Antibody Fv design against a bacterial DUF3253 domain-containing protein

The target is a small bacterial protein containing a DUF3253 domain.

Target sequence: MKPSRRQIERTLLALAAERGSDKTFCPSEAARRLAPHAWRECMPQIRGAAIRLVAAGKLRCAQRGREVDPTDARGPLRFSIPLP

Starting Fv: VH: EVQLQESGPSLVKPSQTLSLTCSVTGDSIELNPLSWIRKFPGNKLEYMGYIYINGNTYYHPSLKSRISITRDTSKNQYYLQLNSVTTEDTATYYCASLNGYVWGAGTTVTVSS VL: DIVLTQSPATLSVTPGDSVSLSCRASQSISNYLHWYQQKSHESPRLLIKYASTLQSGIPSRFSGSGSGTDFTLSINSVETEDFGMYFCQQAIKLPLTFGGGTKLEIK

In silico complex, binder last:
């Protein structure tokens, strides 16, 4: 069974909370947690959920310490708690 | 439409505990972190702290010994408690979504004998 | 703590004027700078996030620029509804801090 949108969102937000304000995580960590044997197949859903959470202001997306729009960015993305 | 509303006393005596409630309508608070901010007379804003979705809190270092931010997801409410208040705690208190998009109307609290 | 210094403290203008408000950080904050407006008897209103990203529902006459330590909020052709307080806020390091504000008032 594919993880639900809510399960994905909860996992991403839990990872952000576990890492705190000065650490980041990549979306594959959420995928491995949710579907350890098929995590690559879940990556599109995980990225989609992360992008929606960034747009809602519930996650921050960065490259090299600078906030970026995850829909426009190229290369590896890191996510974290958005500081207000 | 998400709305936040602060409630609590408008007058508190020095040395007492200030207790405020932030009531939320239009969404569940389960996956929504929340901030408390206050504005002093003279337009100085201070970020007091926040509570994240897992219940972890952050508090401004100057308030850390006196502040508590909690929540009750069944009531869809957040709470601010500030112990041992002085006249320096007189301010308008706001709750706001962590992303800054939604703010309560604010509640003015005067600390006076 | 990161100190944000806003200048000028007060800016008196006539509707239709274009203005710029300055916010300077005591150390680099990359683009983690937000701008808020607060009118009398209202809650703060988020205008711009991350130095330059205009928020939904904010008129296009508002814009933001800067990175590092030097940031600017620009208002092209000020309207009467724009008078009030403007605050910058850094979002890179705890404790989160606000600037002292700029009052935009009618001349």
């Amino acid at each position: 069974m594919k993880p639900s949108r809510r399960q994905i969102e909860r996992t991403l937000l839990a990872l952000a909370a576990e890492r705190g304000s000065d650490k980041t995580f990549c979306p594959s960590e959420a995928a491995r947690r949710l579907a350890p044997h098929a995590w690559r197949e879940c990556m599109p859903q995980i990225r989609g959920a992360a992008i929606r959470l960034v747009a809602a202001g519930k996650l921050r997306c960065a490259q090299r310490g600078r906030e970026v729009d995850p829909t426009d960015a190229r290369g590896p993305l890191r996510f974290s708690i958005p500081l207000p | 439409e998400v709305q936040l509303q602060e409630s609590g006393p408008s007058l508190v005596k020095p040395s007492q505990t200030l207790s405020l409630t932030c009531s939320v309508t239009g969404d569940s608070i389960e996956l929504n972190p929340l901030s408390w901010i206050r504005k002093f007379p003279g337009n100085k804003l201070e970020y007091m702290g926040y509570i994240y979705i897992n219940g972890n809190t952050y508090y401004h270092p100057s308030l850390k010994s006196r502040i508590s931010i909690t929540r009750d997801t069944s009531k869809n409410q957040y709470y601010l408690q500030l112990n041992s208040v002085t006249t320096e705690d007189t301010a308008t208190y706001y709750c706001a979504s962590l992303n800054g998009y939604v703010w309560g109307a604010g509640t003015t609290v005067t600390v006076s004998s | 703590d990161i100190v944000l210094t806003q200048s000028p403290a007060t800016l008196s203008v006539t509707p239709g004027d274009s203005v710029s408000l300055s916010c300077r950080a005591s150390q680099s904050i990359s683009n983690y700078l937000h701008w808020y407006q607060q009118k009398s008897h209202e809650s703060p209103r988020l205008l711009i996030k991350y130095a330059s990203t205009l928020q939904s529902g904010i008129p296009s006459r508002f814009s933001g620029s800067g990175s590092g330590t030097d940031f600017t909020l620009s208002i092209n052709s000020v309207e009467t509804e724009d008078f009030g307080m403007y605050f910058c806020q850094q979002a890179i390091k705890l404790p989160l801090t606000f600037g002292g504000g700029t009052k935009l008032e009618i001349k």

The site spans a helical face bearing target R10, L13 and A17, a helix end and loop running from A56 to E67, and the hydrophobic C-terminal tail, I81 to P84. Numbering is sequential along each chain, not an antibody scheme. Binder residues are marked heavy or light, and the residues they contact are the target's.

All structures and shifts in binding here are computed, and none has been checked by measurement. Each mutant is made from the working design, the best so far, and compared with it.

1. Heavy L31F/S35D/L98Y changes two leucines that rest on target L13 and P84, and a serine that grazes P84. Predicted binding gets worse. No reliable pose emerges, so the cause is open, though two larger rings and a new charge may be hard to accommodate.

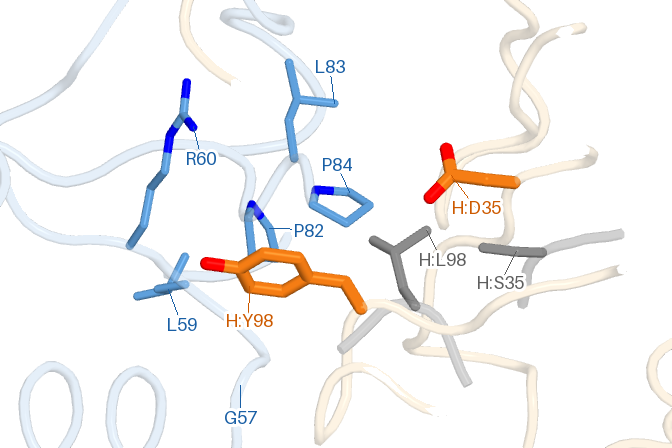
Heavy L98Y and S35D near target G57 and P82 to P84, with old side chains gray, new ones orange and target residues blue. Throughout, dashed lines are the polar contacts of just the one model drawn; the discussion ignores those that don't recur across predictions.

2. Heavy N99 hydrogen-bonds to the backbone of target A56 and lies against G57, while light L94 contacts L83. For heavy N99D with light L94D, the computed call is worse. The complex cannot be placed with confidence. Both carboxylates would face largely nonpolar surface, probably shedding water with little in return.

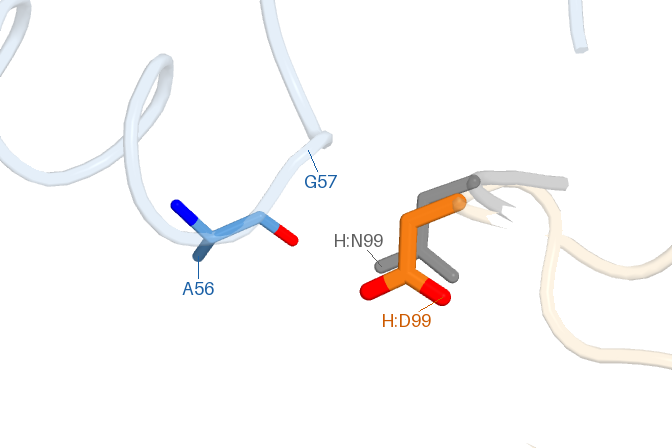
Heavy N99D beside target A56 and G57.

3. Light Y50D/Q90W replaces a tyrosine lying on target E67 and a glutamine just reaching P84. With the pair in place, the binder is predicted to underperform the working design. Its pose is uncertain; repulsion from E67 and the tryptophan's bulk are both plausible causes.

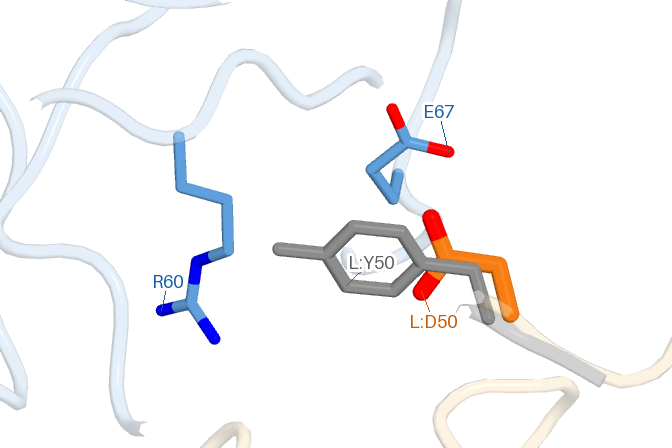
Light Y50D near target R60 and E67, overlaid on the earlier design's pose.

4. Heavy L98N/Y101S alters two CDR-H3 residues, the leucine touching target P84 and the tyrosine without a lasting contact. Affinity is expected to increase, and this becomes the working design. Heavy N98 hydrogen-bonds to the G57 backbone, while S101 stays unengaged. Heavy Y52 gains P82 and a bond to the K58 backbone, although heavy L31, N32 and N99 each give up a contact. A small amide may suit the loop's exposed backbone, but neither change is tested alone.

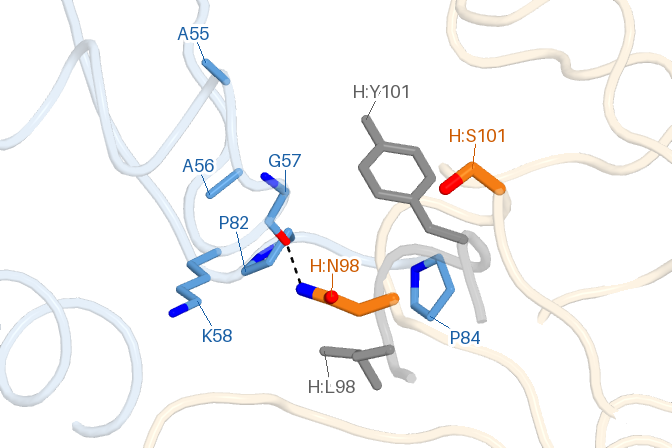
Heavy L98N/Y101S near target A55 to K58, P82 and P84.

5. Heavy N32H/Y52L changes an asparagine now only brushing target K58 and a tyrosine that covers A17, I81 and P82 and bonds to the K58 backbone. Swap these in and the model gives a much weaker binder, with no dependable pose. Leucine offers neither the broad ring nor the hydroxyl, which may account for the drop.

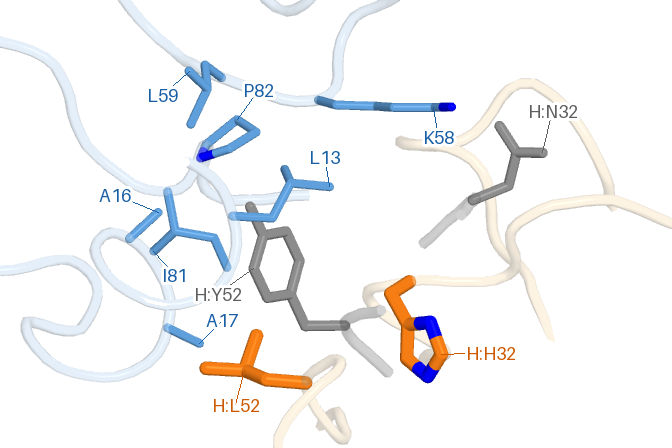
Heavy Y52L and N32H among target A17, K58, I81 and P82.

6. Heavy L31 bonds through its backbone to target K58, heavy Y50 rests on P84, and light Y50 on E67. For this binder, heavy L31R/Y50H with light Y50F greatly hinders predicted binding. The pose is unresolved. Arginine near an already basic helix is one suspect, but either tyrosine change could contribute.

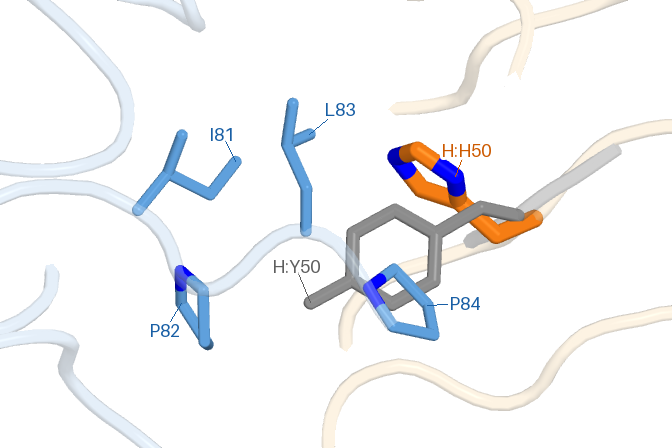
Heavy Y50H beside target I81 to P84, overlaid on the earlier design's pose.

7. Light S30D/L96M replaces a serine bonded to the backbone of target G65 and a leucine against L83 and P84. Modelled binding gets far worse, and no convincing pose forms. Aspartate cannot donate the serine's hydrogen bond, and methionine may fit the tail less well.

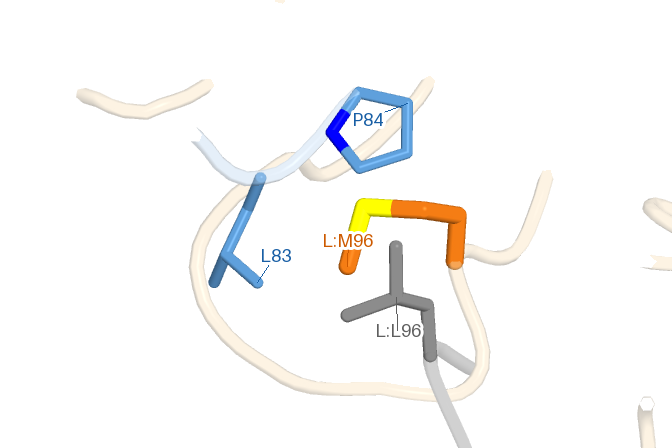
Light L96M beside target L83 and P84.

8. Heavy L31M/N99L changes the leucine whose backbone bonds to target K58 and an asparagine now only skimming A56 and G57. The computed call is far better, and both changes carry forward. Heavy L99 packs against G57, P82 and P84, while M31 hardly reaches K58. Nonpolar contact between loop and tail is the likelier source of the gain, consistent with the aspartate in mutant 2, though the pair is not separated.

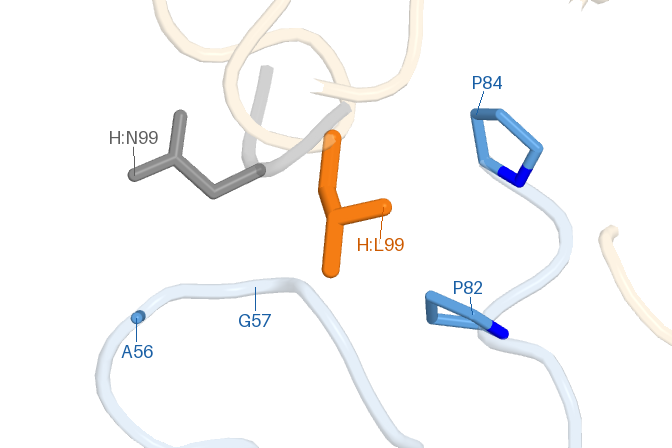
Heavy N99L among target A56, G57, P82 and P84.

9. Heavy Y50 bonds to the backbone of target P82 and lies on P84, and light Q89 bonds to the P84 backbone. With heavy Y50Q and light Q89N in place, the binder is predicted to fall far short of the working design. No pose is trustworthy; the shorter side chains may fail to reach the tail.

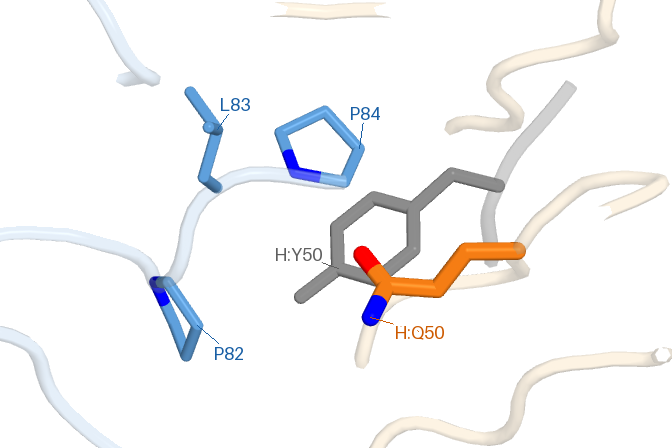
Heavy Y50Q beside target P82, L83 and P84.

10. Heavy P33A/G100L alters a proline that grazes target G57 and a glycine with no stable contact. Affinity is expected to decrease. Heavy A33 is unengaged, L100 reaches P84, and heavy E30 and M31 gain contacts on the helix. However, heavy Y50 and Y52 lose their backbone hydrogen bonds, and Y52 leaves P82, which may outweigh the gains.

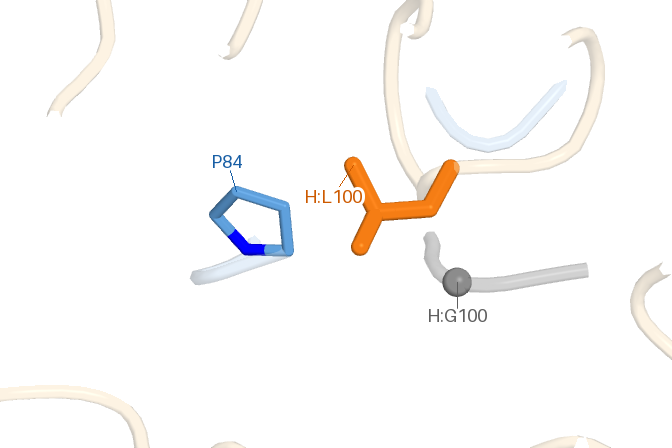
Heavy G100L beside target P84.

11. Heavy P33I comes with light Y50H/K93D, at positions that respectively brush target G57, rest on E67 and skim L83. Swap them in and the binder ends up much weaker in the model. Without a credible pose, the loss cannot be assigned to any one change.

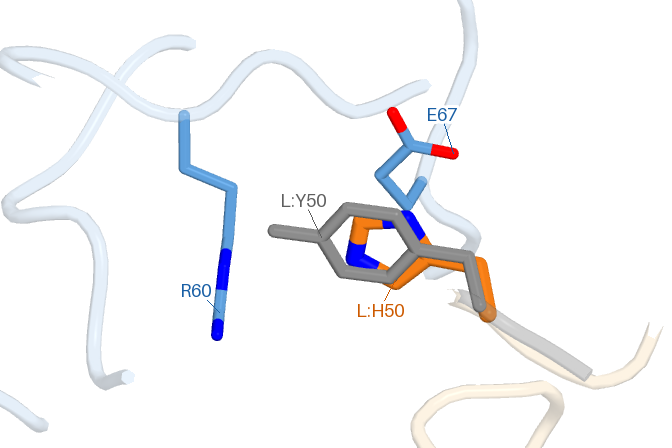
Light Y50H near target R60 and E67, overlaid on the earlier design's pose.

12. Heavy E30D/P33I/S101Y changes two residues without persistent contacts and the proline beside target G57. The combination helps predicted binding and becomes the working design. The pose shifts: heavy D30 forms a salt bridge with R10, I33 meets P82, and the restored Y101 covers A56 and G57. Heavy D27 pairs with R6 and K58, and M31 reaches R6, while heavy Y47 and Y50 leave P84 and Y50 loses its P82 bond. Matching acids to the basic patch probably contributes. Heavy P33I is tolerated here, which casts suspicion on the light changes in mutant 11.

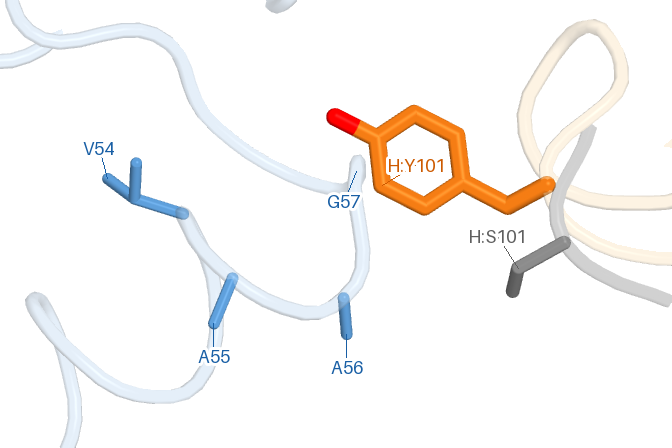
Heavy S101Y beside target V54 to G57, with the old binder overlaid on the new pose.

13. Heavy N54 touches target A17, and light Y32 spreads across R60, R66 and E67. When it comes to heavy N54S with light Y32E, predicted binding gets worse. The serine scarcely reaches A17. Light E32 forms a salt bridge with R60, but light S30 and N31 lose contacts with G65 to E67, suggesting that one charge pair is a poor substitute for the ring.

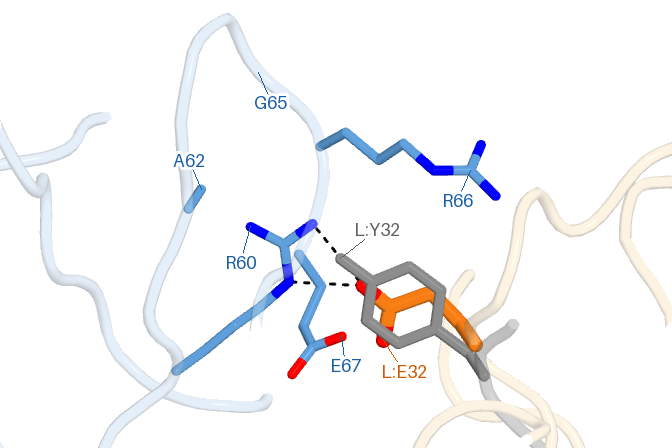
Light Y32E among target R60, G65, R66 and E67.

14. Heavy Y101 lies on target A56 and G57, and framework residue light K49 bonds to the A55 backbone. For heavy Y101D with light K49Y, the computed call is far worse. The pose moves, both new residues make only glancing contact, heavy N98 loses its A56 bond, and heavy Y52 and L99 leave L83. A helix's C-terminal end presents carbonyl oxygens, which probably welcome lysine and repel aspartate.

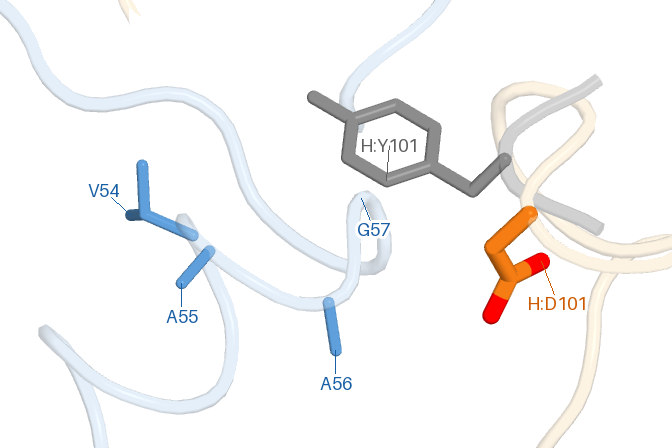
Heavy Y101D beside target V54 to G57.

15. Heavy D27 bridges target R6 and K58, and light S30 bonds to the G65 backbone. With heavy D27S and light S30H in place, the binder is predicted to trail the working design badly. The histidine keeps the G65 bond, whereas heavy S27 loses both salt bridges and M31 slips off R6. The missing charge is therefore the likelier cause.

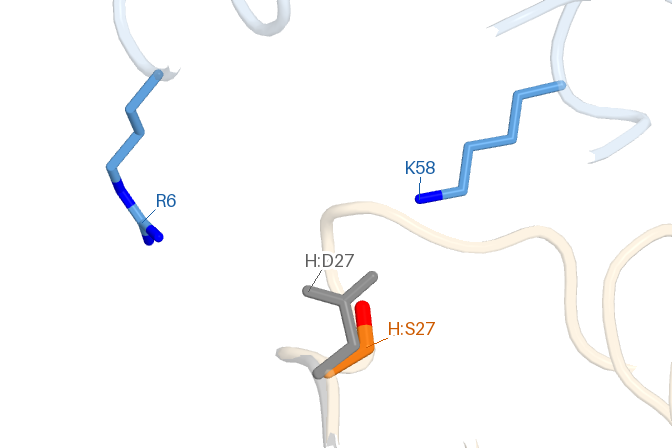
Heavy D27S near target R6 and K58.

16. Heavy I53F/Y101I with light Y32G changes residues resting, in order, on target L13, on A56 and G57, and on R60, R66 and E67. Affinity is expected to decrease. Heavy F53 keeps L13, but I101 only skims the helix end and light G32 has no lasting contact. Heavy N98 and light S30 lose backbone bonds. Despite gains at heavy Y52 and L99, removing two tyrosine rings probably costs too much surface.

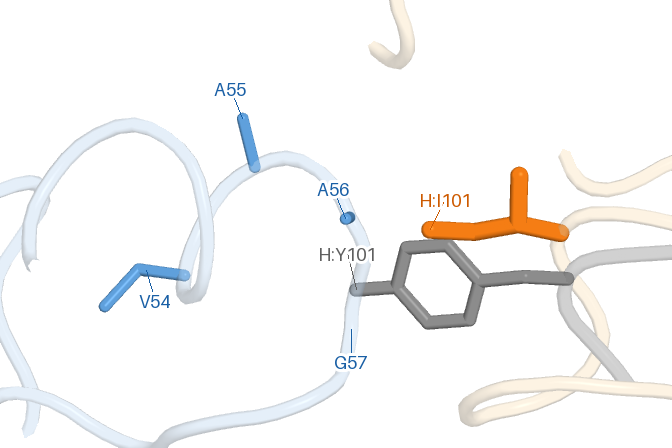
Heavy Y101I beside target V54 to G57.

17. Heavy D30 pairs with target R10, heavy Y50 contacts L83, and light N31 lies along R66 and E67, bonding to the latter's backbone. Swap in heavy D30S/Y50E with light N31A and the model gives a far weaker binder with no settled pose. Each change plausibly removes a useful interaction, so their shares are unknown.

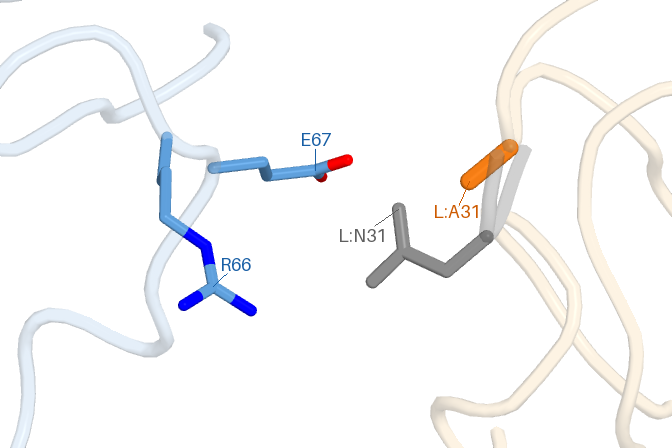
Light N31A beside target R66 and E67.

18. Heavy M31 runs along target R6, E9, R10 and L13, with its backbone bonded to K58, and light I92 grazes P84. For this binder, heavy M31L with light I92L hinders predicted binding. Light L92 behaves much as before. Heavy L31 loses E9 but keeps the rest, and heavy D27 loses its bridge to R6. Methionine's flexible, unbranched chain may follow this helix better.

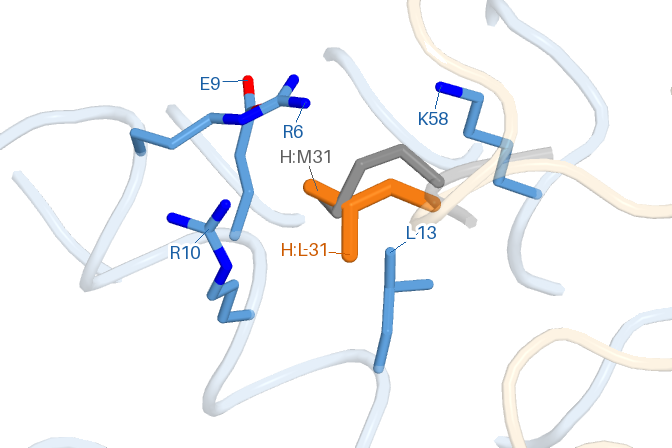
Heavy M31L among target R6, E9, R10, L13 and K58.

The best design is mutant 12, which carries heavy E30D/L31M/P33I/L98N/N99L and the original light chain. It is predicted to bind far better than the start, with a confidently modelled interface.

Final Fv: VH: EVQLQESGPSLVKPSQTLSLTCSVTGDSIDMNILSWIRKFPGNKLEYMGYIYINGNTYYHPSLKSRISITRDTSKNQYYLQLNSVTTEDTATYYCASNLGYVWGAGTTVTVSS VL: DIVLTQSPATLSVTPGDSVSLSCRASQSISNYLHWYQQKSHESPRLLIKYASTLQSGIPSRFSGSGSGTDFTLSINSVETEDFGMYFCQQAIKLPLTFGGGTKLEIK

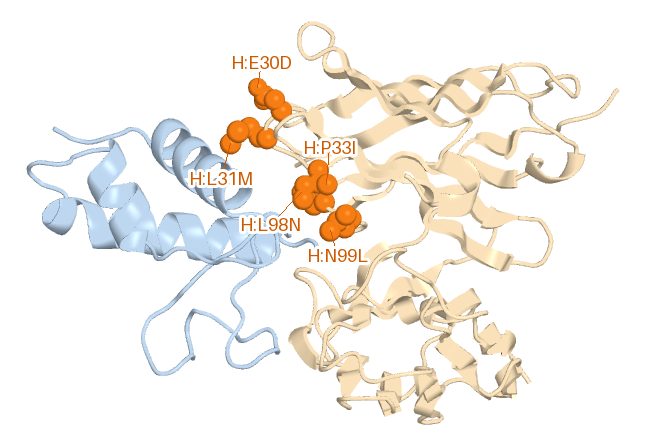
The final complex, with the target pale blue, the binder pale orange and side chains that differ from the start as orange spheres.

The predictions favor acids at heavy 27 and 30 facing target R6, R10 and K58, with methionine at heavy 31 along the helix. On the tail they favor nonpolar or aromatic surface: heavy I33, Y50, Y52 and L99, and light L94. The helix end at target A55 to G57 appears to suit hydrogen-bond donors at heavy N98 and light K49, plus the ring of heavy Y101 in the final pose. Target R60 and G65 to E67 are met by light Y32 and Y50, with the small polar S30 and N31 bonding to backbone.

The predictions argue against acids facing the tail, the helix end or target E67, against neutralizing heavy D27, and against replacing tyrosines that touch the target. Every mutant combines changes, so these preferences for individual positions remain inferences.